# A two-helix minibinder against a tetratricopeptide repeat protein

The surface this binder covered ran across several helices and the short loops between them, on a tetratricopeptide repeat protein from an Armatimonadota bacterium. It offered aromatic and aliphatic side chains, exposed backbone and scattered charges. Nothing here was made or tested, so all structures and binding effects are predictions.

Target sequence: MGAQPAREEMDARYARGVELRINGQYDEAIQILDSILEADPGHVQARHEKALALCYSGLFDESIAEFERVREEAPDFLQARNNLGLTYAMLGMNDEAKAEFQFVLARDPNNEVALKNIVYFQ

Starting binder, 64 residues: MSDELEERIKALFERIRELFREVRDFLRRSDDPEDRREAVRAAEELRILYQALIDAYEAILRRR

The predicted pose of the binder on its target:
Amino acid sequence: MGAQPAREEMDARYARGVELRINGQYDEAIQILDSILEADPGHVQARHEKALALCYSGLFDESIAEFERVREEAPDFLQARNNLGLTYAMLGMNDEAKAEFQFVLARDPNNEVALKNIVYFQ
Amino acid sequence: MSDELEERIKALFERIRELFREVRDFLRRSDDPEDRREAVRAAEELRILYQALIDAYEAILRRR
């Protein structure tokens, strides 16, 4: 009962964080996603969205650290693996990028994102 | 001819990657909020260019 209203509040914060990131308001997105992670450090979706906001805002070191935590906690979260691979690729970390896209294709051979992005690394 | 185009596209990839690394290095050295905003705009433009280049490269390879 008490967990239901708290979960609804967290879901609303998550949706707002995603909206802020999509709109390019990266610092605001990170702040609200951090409030989720303070209450629930294992909230993998929020950590993924924070990593993406960090990446889009050019804070690549922090972004990679957060994506790698997502990978540790949810190794089969293929969207996060693709986003980590792209972040590695943007920095010229080619072996790391290729490994992430290959992992995705091993699980989902028709994954369009991984197929498109792995082509450069052949 | 297509080999020359492929080589030029790969060179553009490397150039854009250098610029991403410059954004990273710039933000490592600055806590100024205005520098932050400028870096965000640069990163956004670089992502658009990077994605366009991926799309172009994939399209060239598919025609082979």

The binder's first helix stretched from target Y120, past M90 and F60, to L59 and D61. Its second ran back from target D27 and Y26, past Y56, to K116 and V119. Each step changed the parent, meaning the best design up to that point. All changes are to the binder.

## F13W+A43G+R47L

The F13W+A43G+R47L variant was predicted to be a far weaker binder than the parent. It had no reliable placement on the target. Binder F13 had rested against target Y120, A43 had grazed target Y56 and G58, and R47 had hydrogen-bonded to target Y26 and the Y56 backbone. Leucine cannot make those bonds, glycine destabilizes helices and tryptophan needs more room, so any of the changes could have been responsible.

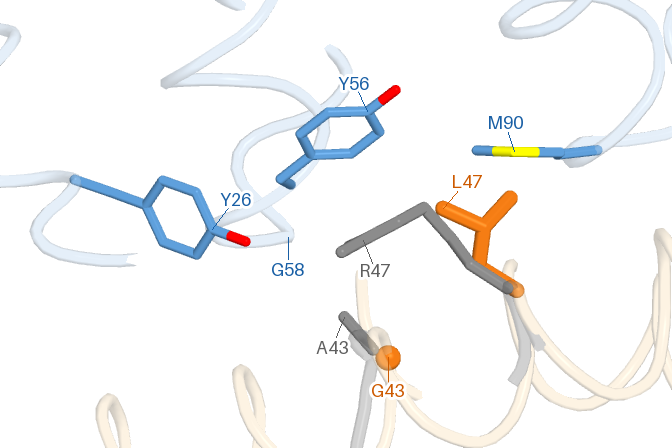
Binder changes R47L and A43G near target Y26, Y56, G58 and M90, with old side chains gray, new ones orange and target residues blue. The close-ups each come from a single predicted structure, whose polar contacts are dashed; the text follows the consensus of the predictions, so the two can differ.

## L27R

The computed consequence of L27R was greatly weakened binding. Binder L27 had lain against the target loop at G58 and L59. Arginine put a long, charged side chain at that nonpolar contact, but the complex was too uncertain to show what went wrong in this parent.

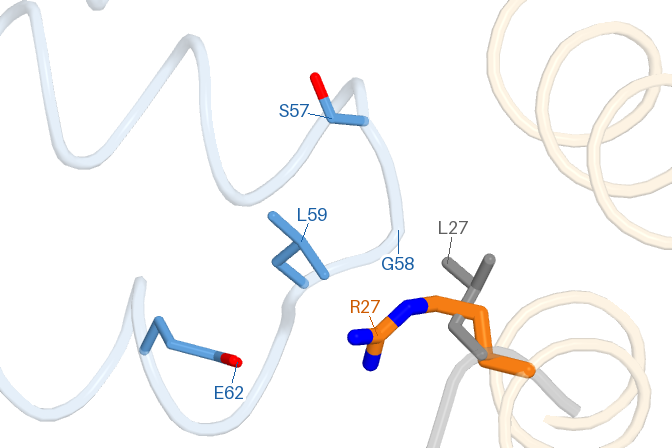
L27R beside target S57, G58, L59 and E62.

## F20V+R24M+R36S

With F20V+R24M+R36S present, the binder's modelled hold loosened drastically. No dependable pose remained. Binder F20 had touched target F60 and M90, R24 had leaned on target F60 and D61, and R36 had formed a salt bridge with target D27 and hydrogen bonds to S57. Aromatic bulk and positive charge went together, so their costs could not be separated.

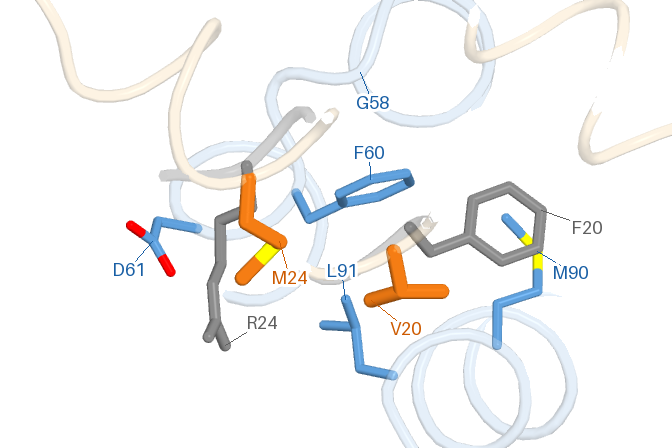
R24M and F20V, laid onto the earlier design's pose, near target G58, F60, D61, M90 and L91.

## F13L

On trying F13L, predicted binding rose. Leucine met target Y120 just as phenylalanine had, so the contacts did not explain the gain. A smaller, helix-friendly hydrophobic side chain may simply have fitted better beside the tyrosine. This variant became the parent.

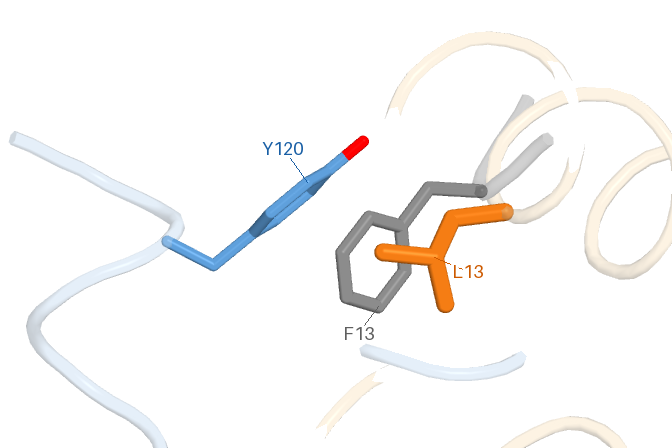
F13L next to target Y120.

## L13K+F20Y+R24M

The predicted outcome of L13K+F20Y+R24M was a large loss of engagement. The binder could not be placed with confidence. Lysine brought a charge to the contact with target Y120, tyrosine brought a hydroxyl toward target F60 and M90, and methionine removed a positive charge near target D61. Each was a plausible liability, and none was isolated.

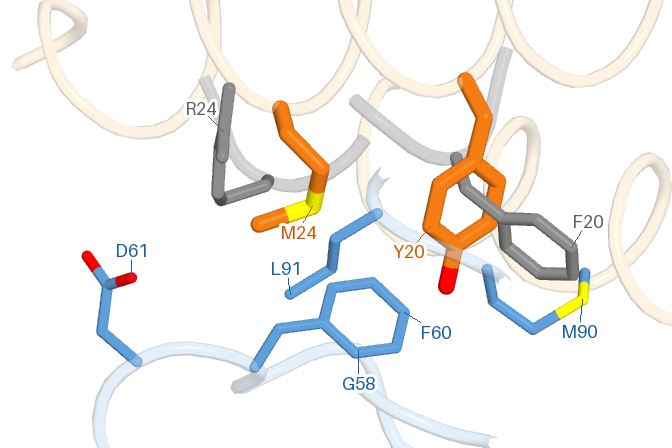
F20Y and R24M near target G58, F60, D61, M90 and L91.

## R36M

The computed effect of R36M was sharply reduced engagement. Binder R36 had paired with target D27 and touched L59, whereas the methionine variant had no trustworthy pose. Methionine is long and flexible but neutral, which suggested that positive charge mattered here.

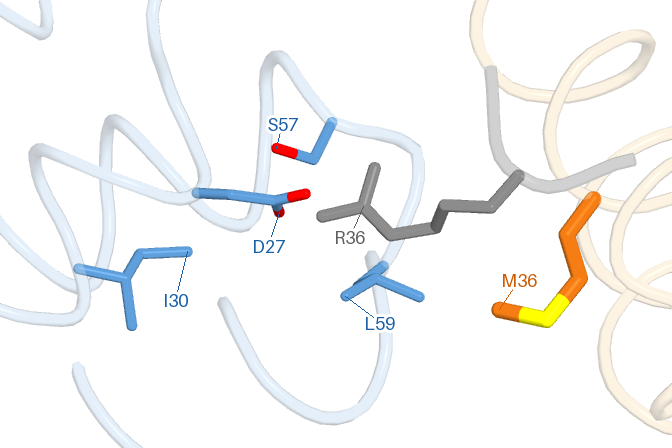
R36M beside target D27, I30, S57 and L59.

## L27M

L27M gave a binder predicted to be about equivalent to the parent. Methionine kept the contact with target L59 but not G58. Binder R24 shifted from target D61 to L91, and binder R36 lost both L59 and its salt bridge to target D27. That bridge was apparently not indispensable in every pose. The parent kept its leucine.

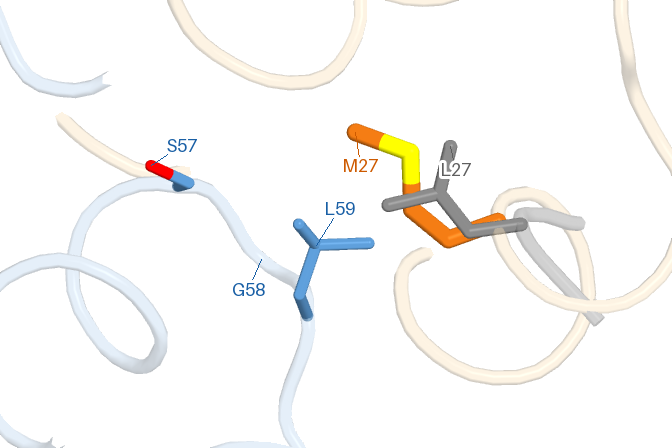
L27M beside target S57, G58 and L59.

## E14A+F20M+D55A

E14A+F20M+D55A weakened modelled binding. Methionine still reached target F60 and M90, but the alanines gave up binder E14's hydrogen bond to target Y120 and binder D55's salt bridge to target K116. Binder R17 also lost its bond to target N94, and R24 left target D61. A new contact between binder I54 and target N117 evidently did not compensate, though no single change could be blamed.

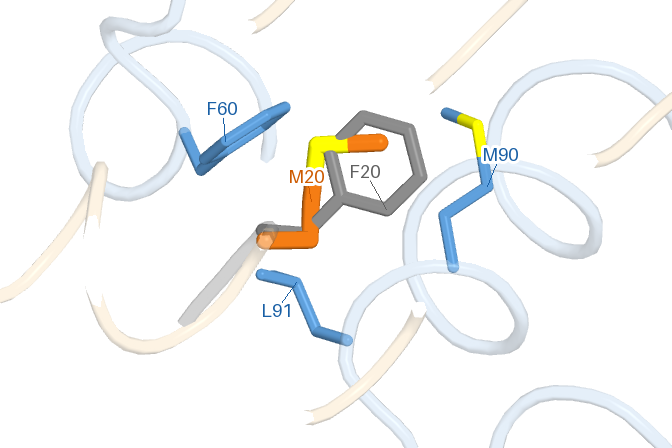
F20M near target F60, M90 and L91.

## F20R

With F20R in place, the predicted hold was far looser. No credible pose emerged. Binder F20 had occupied the hydrophobic patch formed by target F60 and M90, and burying a charge there would probably be costly. The methionine of the previous step had at least maintained those contacts.

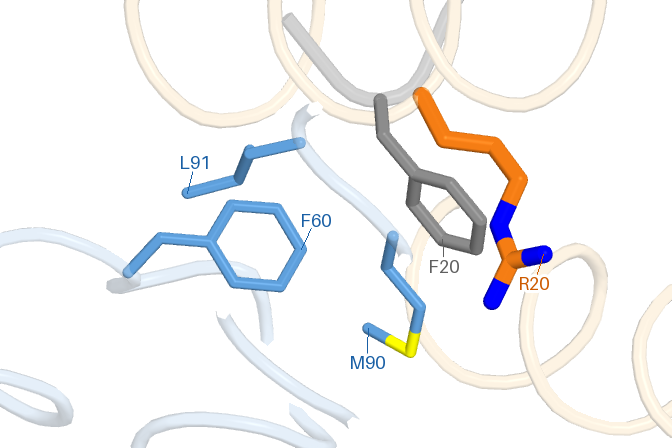
F20R, laid onto the earlier design's pose, near target F60, M90 and L91.

## E58Q

When E58Q was tried, computed binding held steady. Binder E58 had lain against target K116 without forming a salt bridge, and glutamine did the same. The negative charge seemed to contribute little, and the parent stayed as it was.

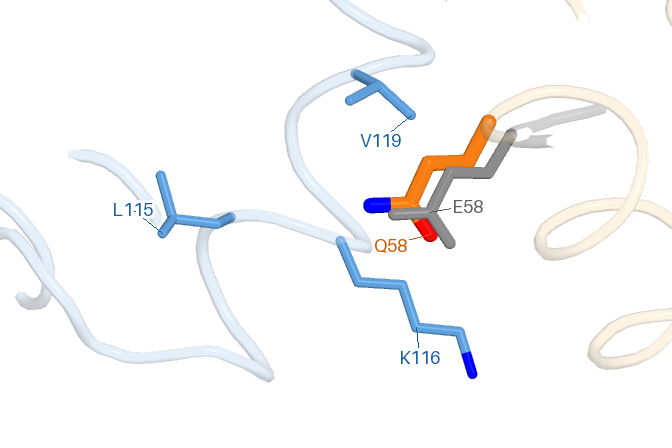
E58Q near target L115, K116 and V119.

## A43V

The modelled outcome of A43V was an improvement. Alanine had only brushed target Y56, S57 and G58, while valine sat against the rings of target Y56 and F60. Its extra methyl groups probably filled spare room between the proteins. The gain came despite lost hydrogen bonds from binder E14 to target Y120 and from binder R47 to target Y26. V43 joined L13 in the parent.

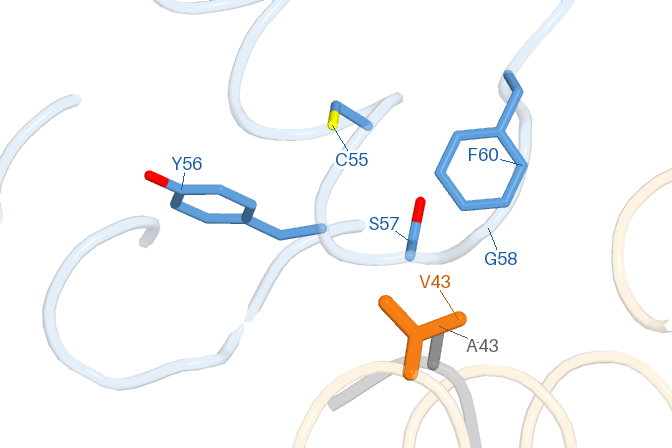
A43V among target C55, Y56, S57, G58 and F60.

## S2L

S2L left predicted engagement comparable to the parent's. Neither residue made lasting contact with the target from the tip of the first helix. The bond between binder E14 and target Y120 reappeared without evident benefit, and S2L was not kept.

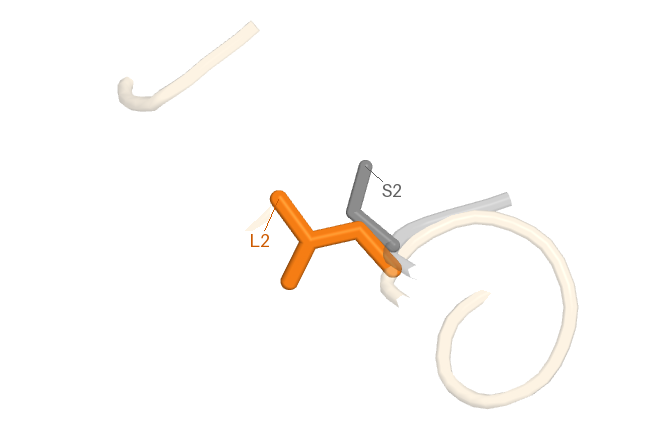
S2L, with no target residue close enough to draw.

## R62A

The R62A variant was computed to bind about as well as the parent. This position, near the end of the second helix, stayed clear of the target with either side chain, so there was no contact to lose. Arginine remained.

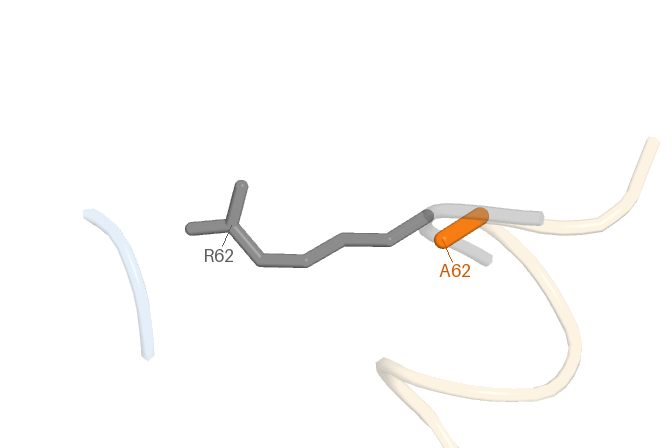
R62A, with no target residue near enough to show.

## L61K

The predicted consequence of L61K was preserved binding. Lysine touched target V119 as binder L61 had. At this edge of the interface, its methylenes could presumably stand in for leucine while its charge stayed in water. The parent was unchanged.

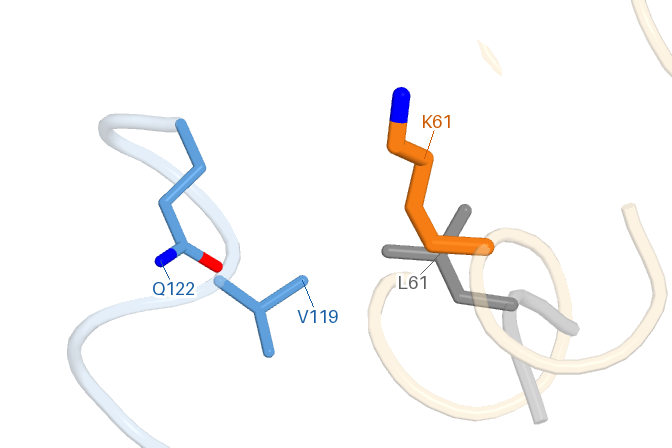
L61K near target V119 and Q122.

## R36K

With R36K present, the modelled grip held. Lysine retained the salt bridge to target D27 while giving up arginine's hydrogen bond to target S57 and contact with L59. Set beside R36M, this suggested that the charge mattered more than arginine's particular shape. The parent kept R36.

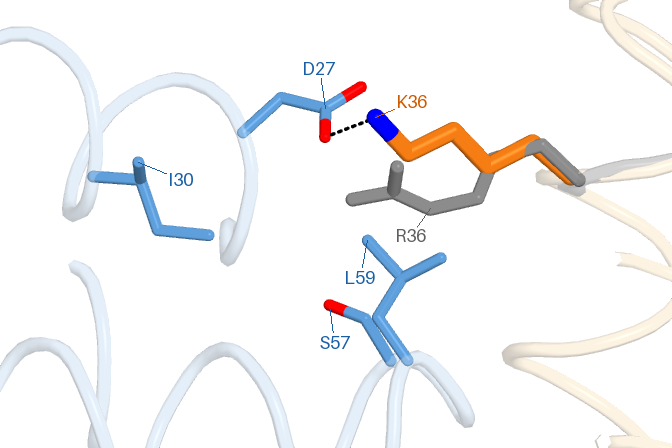
R36K beside target D27, I30, S57 and L59.

## L13I+R24F+R36A

On trying L13I+R24F+R36A, predicted binding dropped steeply. The binder's position became uncertain. Alanine could not pair with target D27, and after R36M that made it a reasonable suspect. However, the branched isoleucine beside target Y120 and the rigid ring near target F60 and D61 could also have contributed.

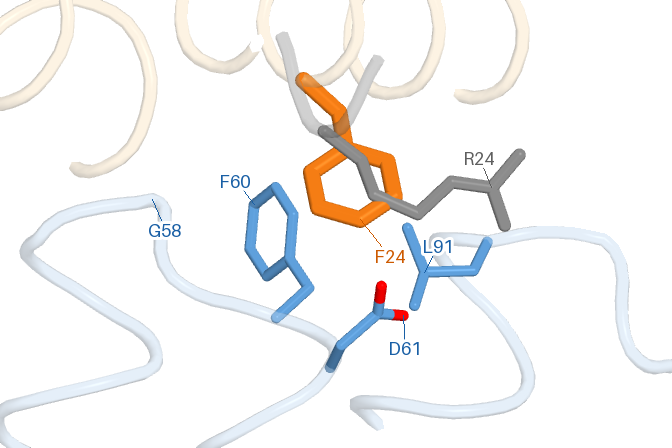
R24F near target G58, F60, D61 and L91.

## L27R+E34R+E58V

The computed outcome of L27R+E34R+E58V was improved engagement. Binder R27 preserved leucine's contacts with target G58 and L59 and added a hydrogen bond to the target S57 backbone, as binder R36 let go of S57 and L59. Binder V58 met target V119 instead of K116, a natural hydrophobic pairing, while R34 stayed off the target like the glutamate before it. Binder V23 also gained target F60, I54 gained target Y120, and Q51 hydrogen-bonded to target K116.

L27R alone had fared very badly in the starting design, so its effect apparently depended on context, whether the accompanying changes or the earlier F13L and A43V. No one change could take the credit, and all three were carried forward.

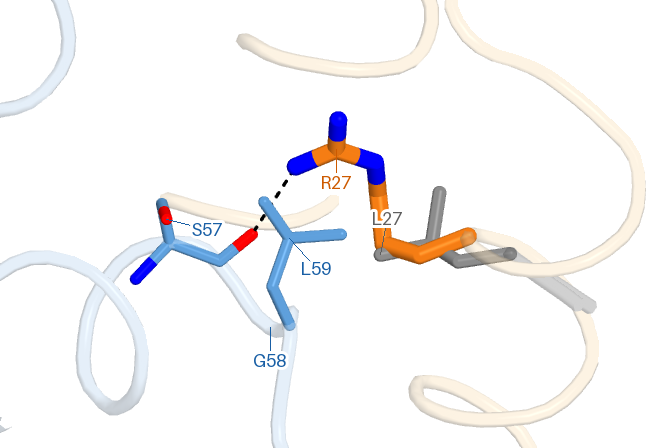
L27R beside target S57, G58 and L59.

## Y50F

Y50F greatly reduced predicted engagement. In the parent, binder Y50 only skimmed target A89. Phenylalanine settled against target Y56 and L86, and binder Q51 lost its bond to target K116. Those shifts hardly explained so large a loss. The hydroxyl had bonded to the target A89 backbone in the starting design and may have helped orient the ring, although that bond was absent in this parent.

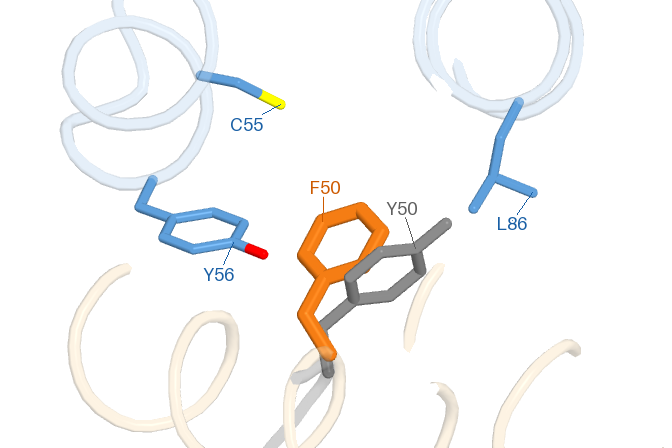
Y50F near target C55, Y56 and L86, with the old binder laid onto the new pose.

## R17P+L19G+L61K

The R17P+L19G+L61K variant was predicted to bind much like the parent. Binder R17 had hydrogen-bonded to target N94 and the A89 backbone and touched Y120, whereas proline rested against target L91 and G92. Position 19 remained off the target, and binder K61 met target V119.

New salt bridges from binder R24 to target D61 and from binder R27 to target D27 may have offset the losses, which included contacts made by binder R21, V23 and Q51. Proline and glycine usually destabilize a helix, so I read this result cautiously. The changes were not kept.

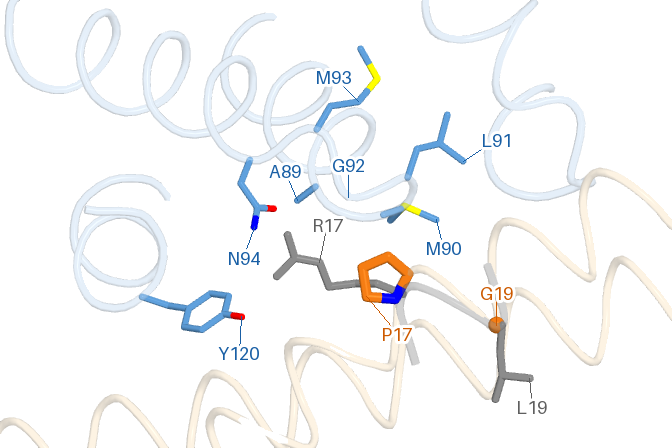
R17P and L19G, with target A89, M90, L91, G92, M93, N94 and Y120.

## The best design and what the target favors

The best design carried F13L+L27R+E34R+A43V+E58V. It had a confidently modelled interface and was predicted to bind far better than the start.

Final sequence: MSDELEERIKALLERIRELFREVRDFRRRSDDPRDRREAVRAVEELRILYQALIDAYVAILRRR

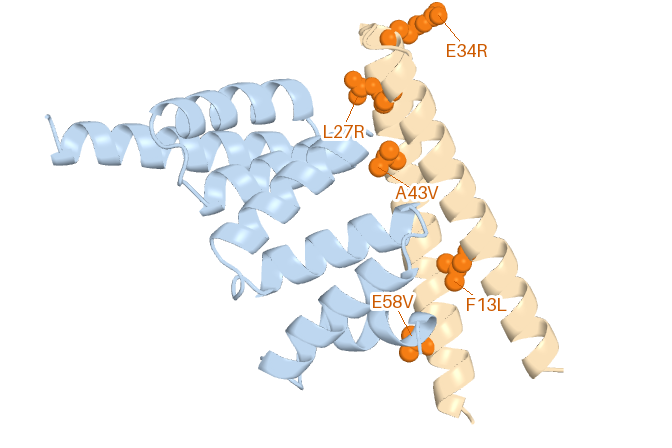
The final complex, with the target pale blue, the binder pale orange and side chains that differ from the start as orange spheres.

The predictions favored a hydrophobic center, with binder F20 against target F60 and M90 and binder V43 against target Y56 and F60. Toward one end, leucine was preferred to phenylalanine at binder position 13, beside target Y120, where binder I54 and Y57 also gathered. Binder position 50 favored tyrosine over phenylalanine, for reasons the contacts left unclear.

Around that center, the models favored a positive side chain, arginine or lysine, at binder position 36, facing target D27. The best design also paired binder R28 with target D61 and binder D55 with target K116, though neither was tested alone. Binder R24 was replaced only in combinations, all predicted to bind far worse, so keeping it is the cautious choice. Binder positions 2, 58, 61 and 62 tolerated the changes tried.

The predictions argued against putting a charge at binder position 20, neutralizing position 36 or removing the hydroxyl at 50. Position 27 accepted leucine or methionine against target L59, but arginine there was favored only in the company of other changes.